Engineer: The target is CheW, a chemotaxis protein from Vampirovibrio, possibly just one domain of it. The site of interest consists mostly of strands and loops.

Target sequence: MASRSFATFLLNEQHYGIEILLIREINRQLEMTPIPHAADYIRGLLNLRGQIVTILDLNKRLGLKDTQLSERSHNIILKTDQELQNINNELVTAPDKVGFLVDDIQDVLIVSEEDIEFPPANLGKVDGQFLSGVIKQDNKLVAILSVEKLLRQVAFS

Starting minibinder, 92 residues: NVKKKMIEKLETFAEQIEEYGEIDDEQLFQVLNDAEEAKQDIEKDDDEEDDEDEELAELLEELKKLIFKAFSYDDDAMKELIPVIKKLIKIQ

Predicted complex (target, then binder):
């Protein structure tokens, strides 16, 4: 029985998820260096043990209201395309080190492939082009994000 | 064997938690990735599932959930990892 595992989190009180295989790590390091003149959804640069990681404000990337930083806020650091080559060459992120600032980390969601429904054209304010699926479980709706499309056309200085 | 490699990593992981009280976030996610790989190997062997494979899958699911809770400031989740890891080791 094929199953898929998603890391879930909150953006503006709604549940979202991304494929766990795409994640390199999650941390709570919220101090960042701003990037002058960057797109409004680029939060800044994170120095992660000597590696520079660009953090995107996922609320802004999806057209939602700004993340209110709190002790519950987290960065989800993604694997690069190179790191994914040895795991699953069909998965895509970016050649550069990138992460997502999210409002709160939730649970791991494990479902069979059949339980993942096609996304709607829109889910509230979120354009369906950024969604790869929707899961209904435990009286809540979890929107699965397309990390590839979230990172498309992102200008990295 | 994937199961054997996973168990050796879990033993190292448990020792680090017992010795240091925690491990860093990168190592924690390495264990999560290893658990995901082990799950995929169990699912490939559909014809030879047994009670131990079912128990293994349940424990791996619990392990993944506890790892993720540890990222959300749940100090109890870190402590709960050790007994789950020890159960996984005993299945072998």
């Amino acid at each position: 029985m094929a199953s898929r595992s998603f890391a879930t989190f909150l953006l503006n009180e709604q549940h979202y998820g991304i494929e766990i295989l795409l994640i390199r790590e999650i941390n709570r390091q919220l101090e960042m260096t701003p990037i002058p003149h960057a797109a409004d959804y680029i939060r800044g640069l994170l120095n992660l043990r000597g590696q520079i990681v660009t953090i995107l404000d996922l609320n802004k990337r999806l057209g939602l209201k700004d993340t209110q930083l709190s002790e519950r806020s987290h960065n989800i650091i993604l694997k690069t395309d190179q790191e994914l080559q040895n795991i699953n060459n069909e998965l895509v992120t970016a050649p550069d080190k990138v992460g997502f600032l999210v409002d709160d980390i939730q649970d791991v969601l494990i479902v069979s492939e059949e339980d993942i429904e096609f996304p709607p054209a829109n889910l509230g304010k979120v354009d369906g082009q950024f969604l790869s699926g929707v899961i209904k479980q435990d009286n809540k709706l979890v929107a699965i994000l397309s990390v590839e499309k979230l990172l498309r056309q992102v200008a990295f200085s | 064997n994937v199961k054997k490699k996973m168990i050796e990593k879990l033993e190292t992981f448990a020792e680090q938690i017992e010795e240091y009280g925690e491990i860093d976030d990168e190592q924690l996610f390495q264990v999560l990735n290893d658990a995901e790989e082990a799950k995929q190997d169990i699912e490939k062997d559909d014809d030879e599932e047994d009670d131990e494979d079912e128990e293994l899958a349940e424990l791996l699911e619990e392990l993944k959930k506890l790892i993720f809770k540890a990222f959300s400031y749940d100090d109890d989740a870190m402590k709960e990892l050790i007994p789950v890891i020890k159960k996984l080791i005993k299945i072998q």

Analyst: None of these binders has been made or tested; structures and outcomes alike are predictions.

Engineer: Rate F71->Y with S72->E, in the binder's third helix, as a change to binding.

Analyst: Harmful, the prediction says, so the starting design remains the parent. The mutations add a hydroxyl and a negative charge, but neither design has a reliable placement on the target, so contacts cannot explain the result.

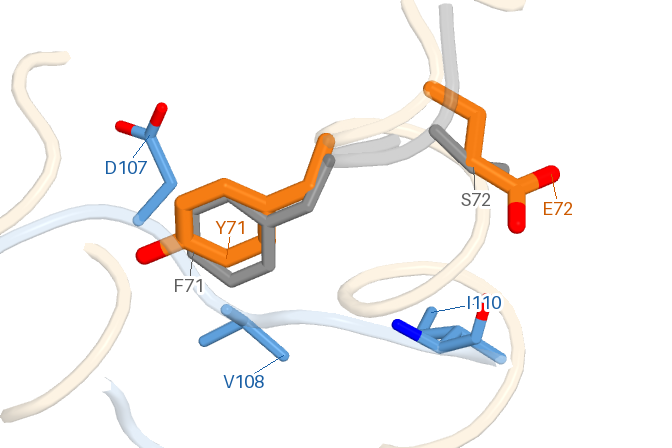
F71->Y and S72->E near target D107, V108 and I110, with the old binder laid onto the new pose, old side chains gray, new ones orange and target residues blue. Dashes in these pictures mark polar contacts in a single prediction; the text counts only contacts that most of the models share.

Engineer: Does E36->Q, in the second helix, strengthen or weaken the complex?

Analyst: It weakens the predicted complex and is dropped. An acid becomes a neutral amide, but the binder's placement is still too uncertain to say why that matters.

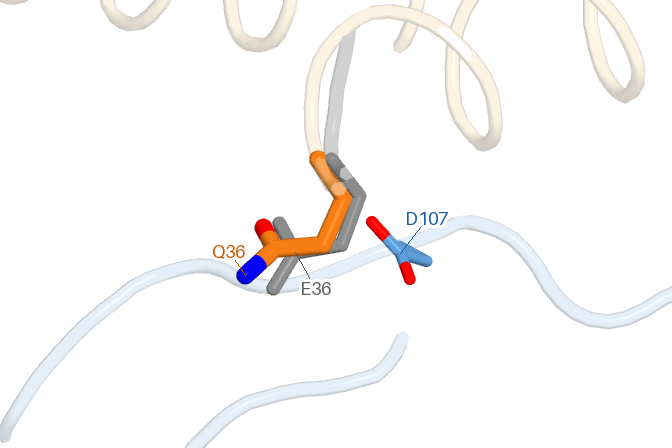
E36->Q near target D107, with the old binder laid onto the new pose.

Engineer: Do K39->H and K44->N, also in the second helix, impair binding?

Analyst: No, predicted binding improves, and this variant becomes the parent. The binder now has a credible placement, in which H39 grazes target S3 and N44 has no consistent partner. Removing two positive charges may help, but such sparse contacts explain little.

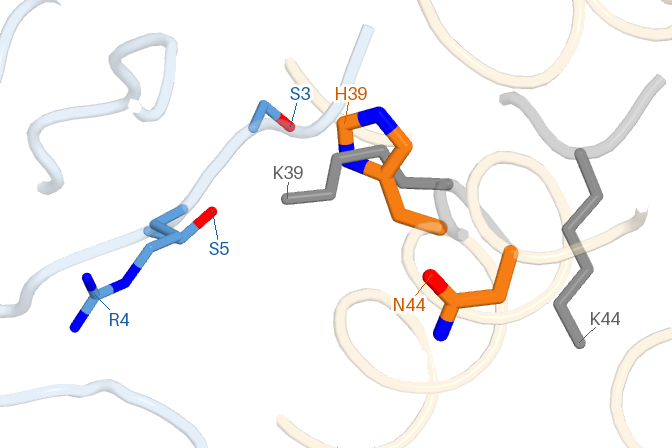
K39->H and K44->N with target S3, R4 and S5.

Engineer: Categorise F29->M, in the same helix: affinity-enhancing, affinity-reducing or affinity-neutral.

Analyst: Affinity-neutral, as modelled, so F29 stays. Its ring lies against target I23, R24, E25 and I26. Methionine keeps all but I26, suggesting that a long, flexible hydrophobic chain can do much the same job.

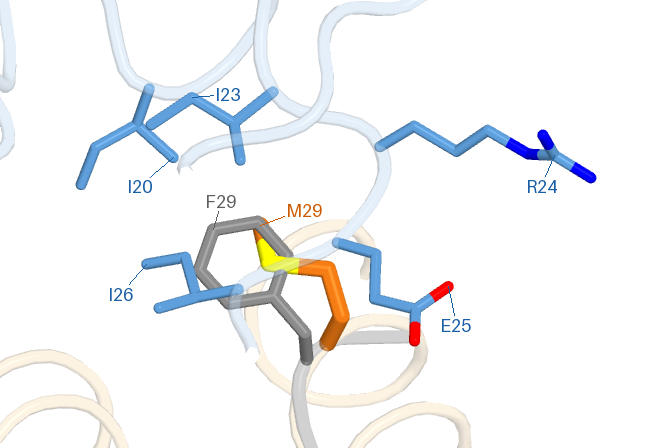
F29->M with target I20, I23, R24, E25 and I26.

Engineer: How does K64->M, in the third helix, change affinity?

Analyst: It is predicted to raise it, and is carried forward. Lysine hydrogen-bonds to target S5, whereas methionine rests on target V108 and I110, a hydrophobic patch that plausibly suits it better. Other contacts shift too: binder Q40 gains a hydrogen bond to target S3, and binder K65 a salt bridge to target D107.

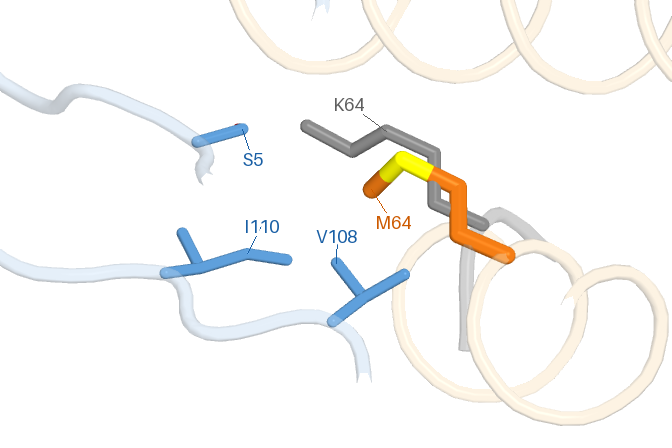
K64->M with target S5, V108 and I110.

Engineer: Is the binder improved by K65->H with A70->I, along that helix?

Analyst: It appears so in the predictions, and both join the parent. H65 replaces the salt bridge to target D107 with a hydrogen bond, and leans on target V108 instead of bonding to its backbone. Position 70 makes no lasting contact either way. Elsewhere, binder D25 gains a salt bridge to target R28. Neither mutation can be credited alone.

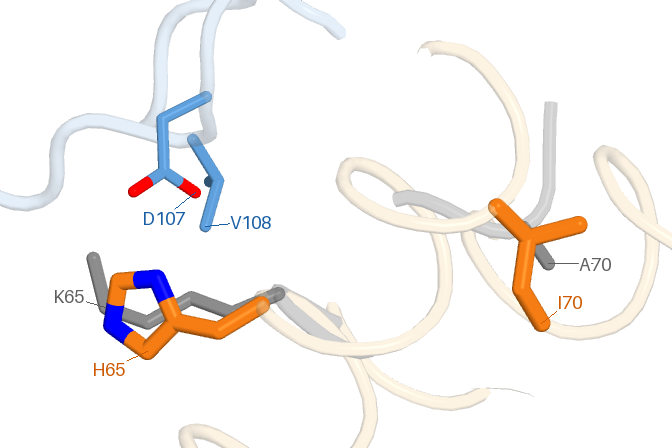
K65->H and A70->I with target D107 and V108.

Engineer: Rate E26->V, in the second helix, together with H65->F.

Analyst: Very harmful to predicted binding, so the parent stands. Valine gives up the salt bridge to target R49, and phenylalanine touches target D107 without histidine's hydrogen bond. Binder D25 also loses its bridge to target R28. Depriving these charged residues of polar partners is a likely cost, though the two mutations cannot be separated.

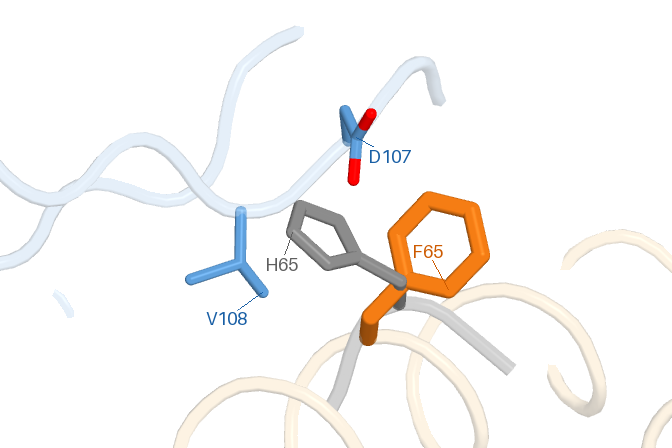
H65->F with target D107 and V108.

Engineer: Does F68->Y, in the third helix, strengthen or weaken the complex?

Analyst: It is expected to do neither, and F68 stays. Both rings nestle among target A7, I26 and I105 through V108. The hydroxyl adds a hydrogen bond to the backbone of target T8, perhaps offset by losses elsewhere, including the salt bridge from binder D25 to target R28.

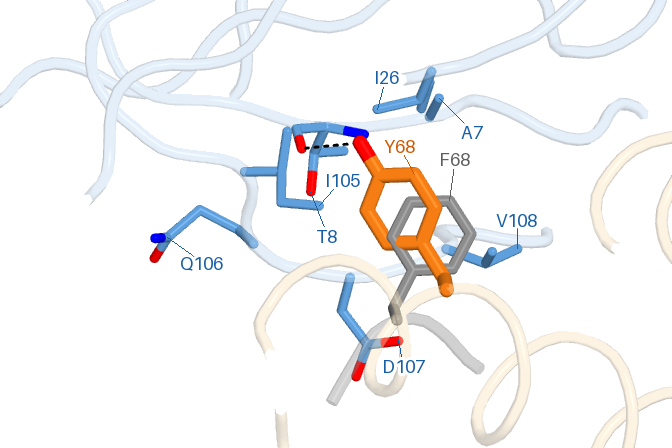
F68->Y with target A7, T8, I26 and I105 through V108.

Engineer: Does E26->Y with F71->Y impair binding?

Analyst: No, computed binding improves, making this the parent. Y26 gives up the salt bridge but lies against both R49 and E25 of the target; a large neutral ring may suit that mixed-charge surface better than an acid. Y71 keeps phenylalanine's contacts with target I26 and I105, and its backbone hydrogen bond to target H74. The contacts change more at 26, but the gain belongs to the pair.

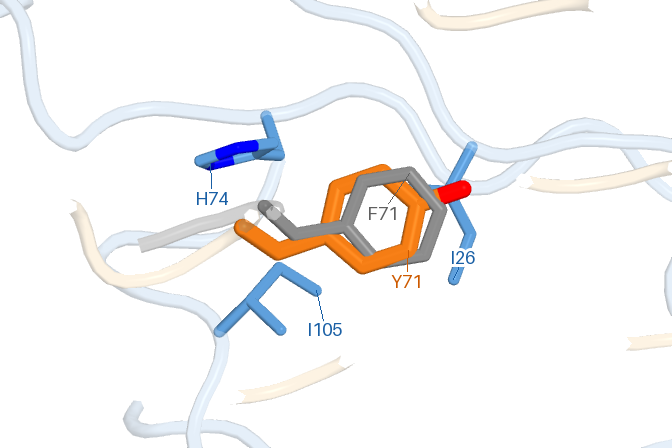
F71->Y with target I26, H74 and I105.

Engineer: Categorise I7->V, in the first helix, combined with E36->Q.

Analyst: Affinity-neutral by prediction, and neither is kept. Position 7 has no stable target contact before or after. Q36 still touches target I20 but lets go of target S5, while binder Q40 loses its hydrogen bonds to target S3 and S5. Those bonds may contribute little, since water competes for such groups.

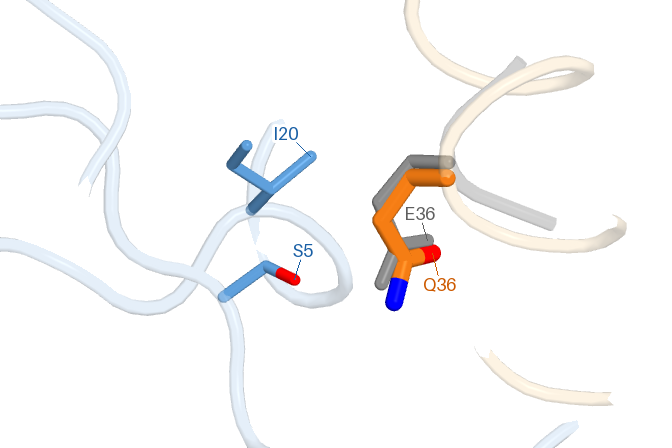
E36->Q with target S5 and I20.

Engineer: How do E43->D, in the second helix, and I70->F change affinity?

Analyst: They probably lower it, going by the prediction, so the parent is unchanged. E43 only skims target M1 and S3, whereas the shorter aspartate hydrogen-bonds to S3, and the bulkier F70 just reaches target R28. Binder H39 loses target I110, and binder Q40 its bond to target S5. These mixed changes offer no clear cause.

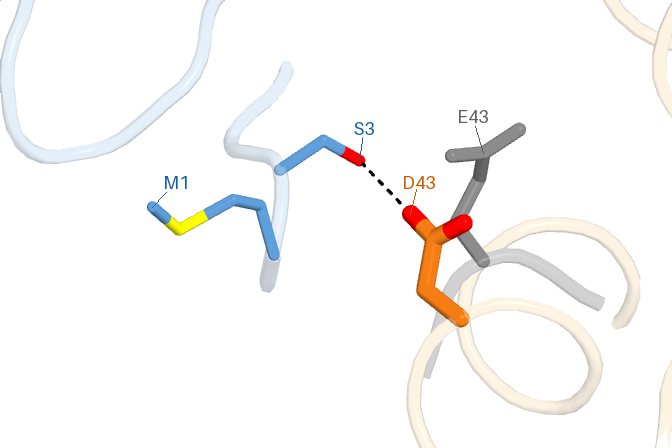
E43->D with target M1 and S3.

Engineer: Is the binder improved by D25->Y, in the second helix, with S72->K?

Analyst: It appears not; modelled binding is about the same, and both are set aside. Y25 abandons target N27 and the salt bridge to target R28, keeping only glancing contacts. K72 lies along target I105 and Q106, but loses serine's backbone hydrogen bond to target R72 and brings a like charge near it. The added packing may balance the electrostatic costs.

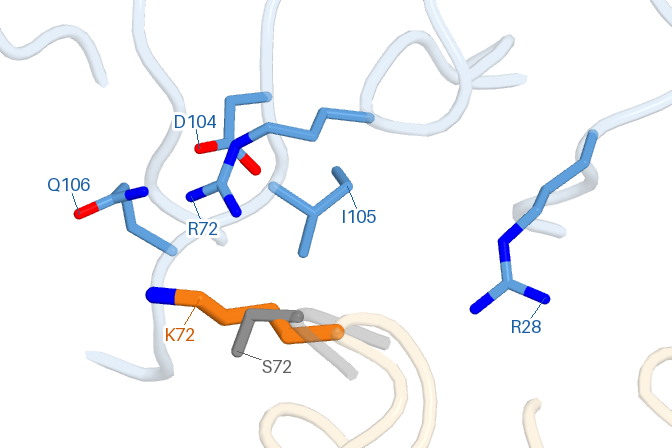
S72->K with target R28, R72, D104, I105 and Q106.

Engineer: Rate F29->I with Y71->F.

Analyst: Strongly harmful to expected binding, so neither is retained. Isoleucine touches target E25 and I26 but misses I23 and R24, which phenylalanine and methionine both reach. Binder Y26 also comes away from target R49. F71 keeps tyrosine's contacts, so suspicion falls on the shorter, branched chain at 29, though this variant does not isolate it.

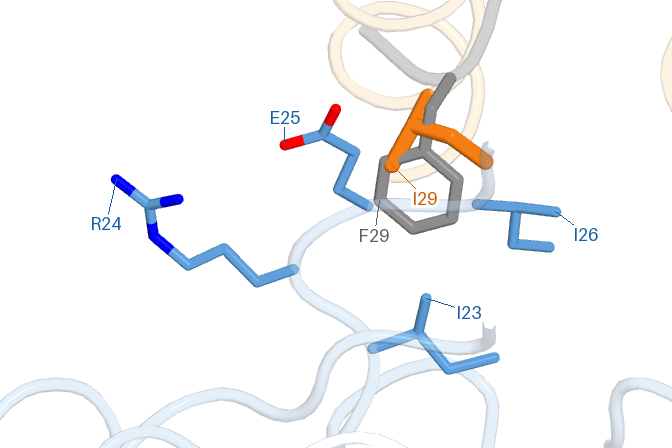
F29->I with target I23, R24, E25 and I26.

Engineer: Do F29->P and F68->V strengthen or weaken the complex?

Analyst: They greatly weaken the modelled complex and are discarded. Proline retains only target E25 and may distort the second helix. Valine keeps target D107 and V108 but falls short of A7, I105 and Q106. Shrinking two broadly contacting side chains at once probably leaves the interface poorly filled.

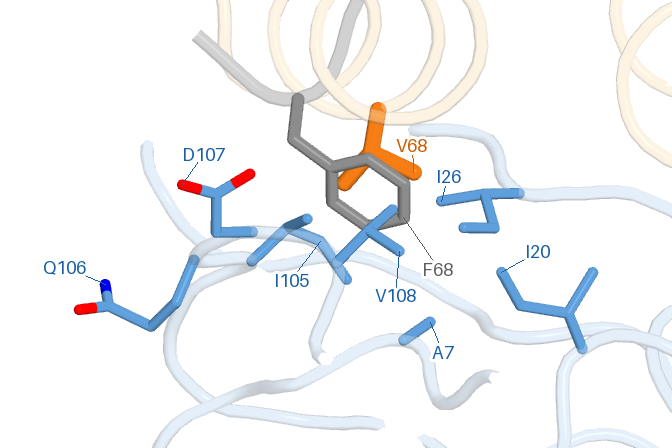
F68->V with target A7, I20, I26 and I105 through V108.

Engineer: Does F68->M with Y71->L impair binding?

Analyst: No; predicted binding is left intact, though without a gain the parent stays. M68 reaches target A7, I26, D107 and V108. L71 loses its hold on target I26 and I105 but keeps the backbone bond to target H74, while binder S72 picks up I105. Aromatic rings seem dispensable here when other side chains cover similar ground.

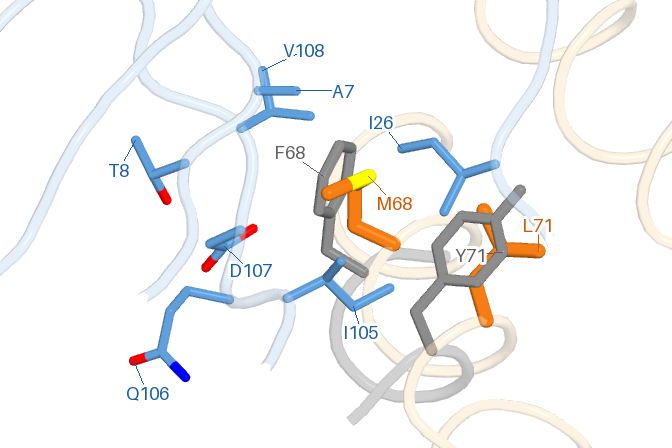
F68->M and Y71->L with target A7, T8, I26 and I105 through V108.

Engineer: Which design comes out best overall?

Analyst: The parent carrying E26->Y, K39->H, K44->N, K64->M, K65->H, A70->I and F71->Y. It is predicted to bind far better than the start, with a confidently modelled interface.

Final sequence: NVKKKMIEKLETFAEQIEEYGEIDDYQLFQVLNDAEEAHQDIENDDDEEDDEDEELAELLEELMHLIFKIYSYDDDAMKELIPVIKKLIKIQ

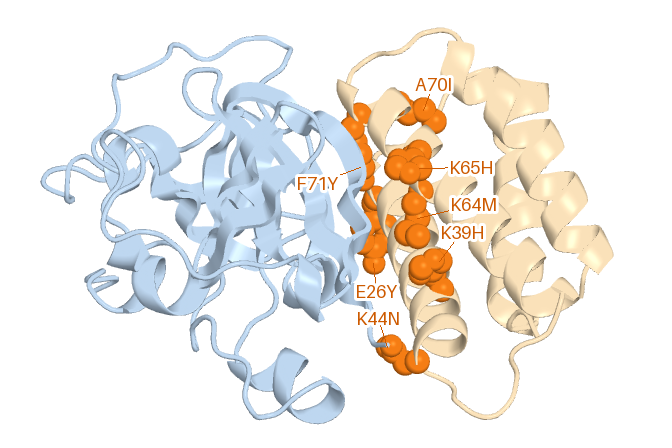
The whole final complex, with the target pale blue, the binder pale orange and side chains that differ from the start as orange spheres.

Engineer: What does this target want from a binder?

Analyst: The predictions favor two helices presenting large hydrophobic side chains to its strands. Binder F29 covers target I23 through I26, and binder F68 covers target A7 and I105 through V108. Methionine appears tolerable at either position, as does tyrosine at 68. At binder position 64, beside target V108, methionine is preferred to lysine. Binder Y71 covers target I26 and I105, although leucine serves when paired with M68.

Around that core, the favored design meets charged target residues with side chains that have polar groups: binder H65 at target D107, and binder Y26 at target E25 and R49. It also has H39 and N44 in place of lysines. Each of these comes from a paired mutation, so its own share is uncertain.

The predictions argue against isoleucine or proline at 29, valine at 68, and V26 with F65, all seen in double mutations with large losses, and less strongly against D43 with F70. An extra hydrogen bond is no assurance of better predicted binding; keeping the hydrophobic surface covered looks like the safer guide.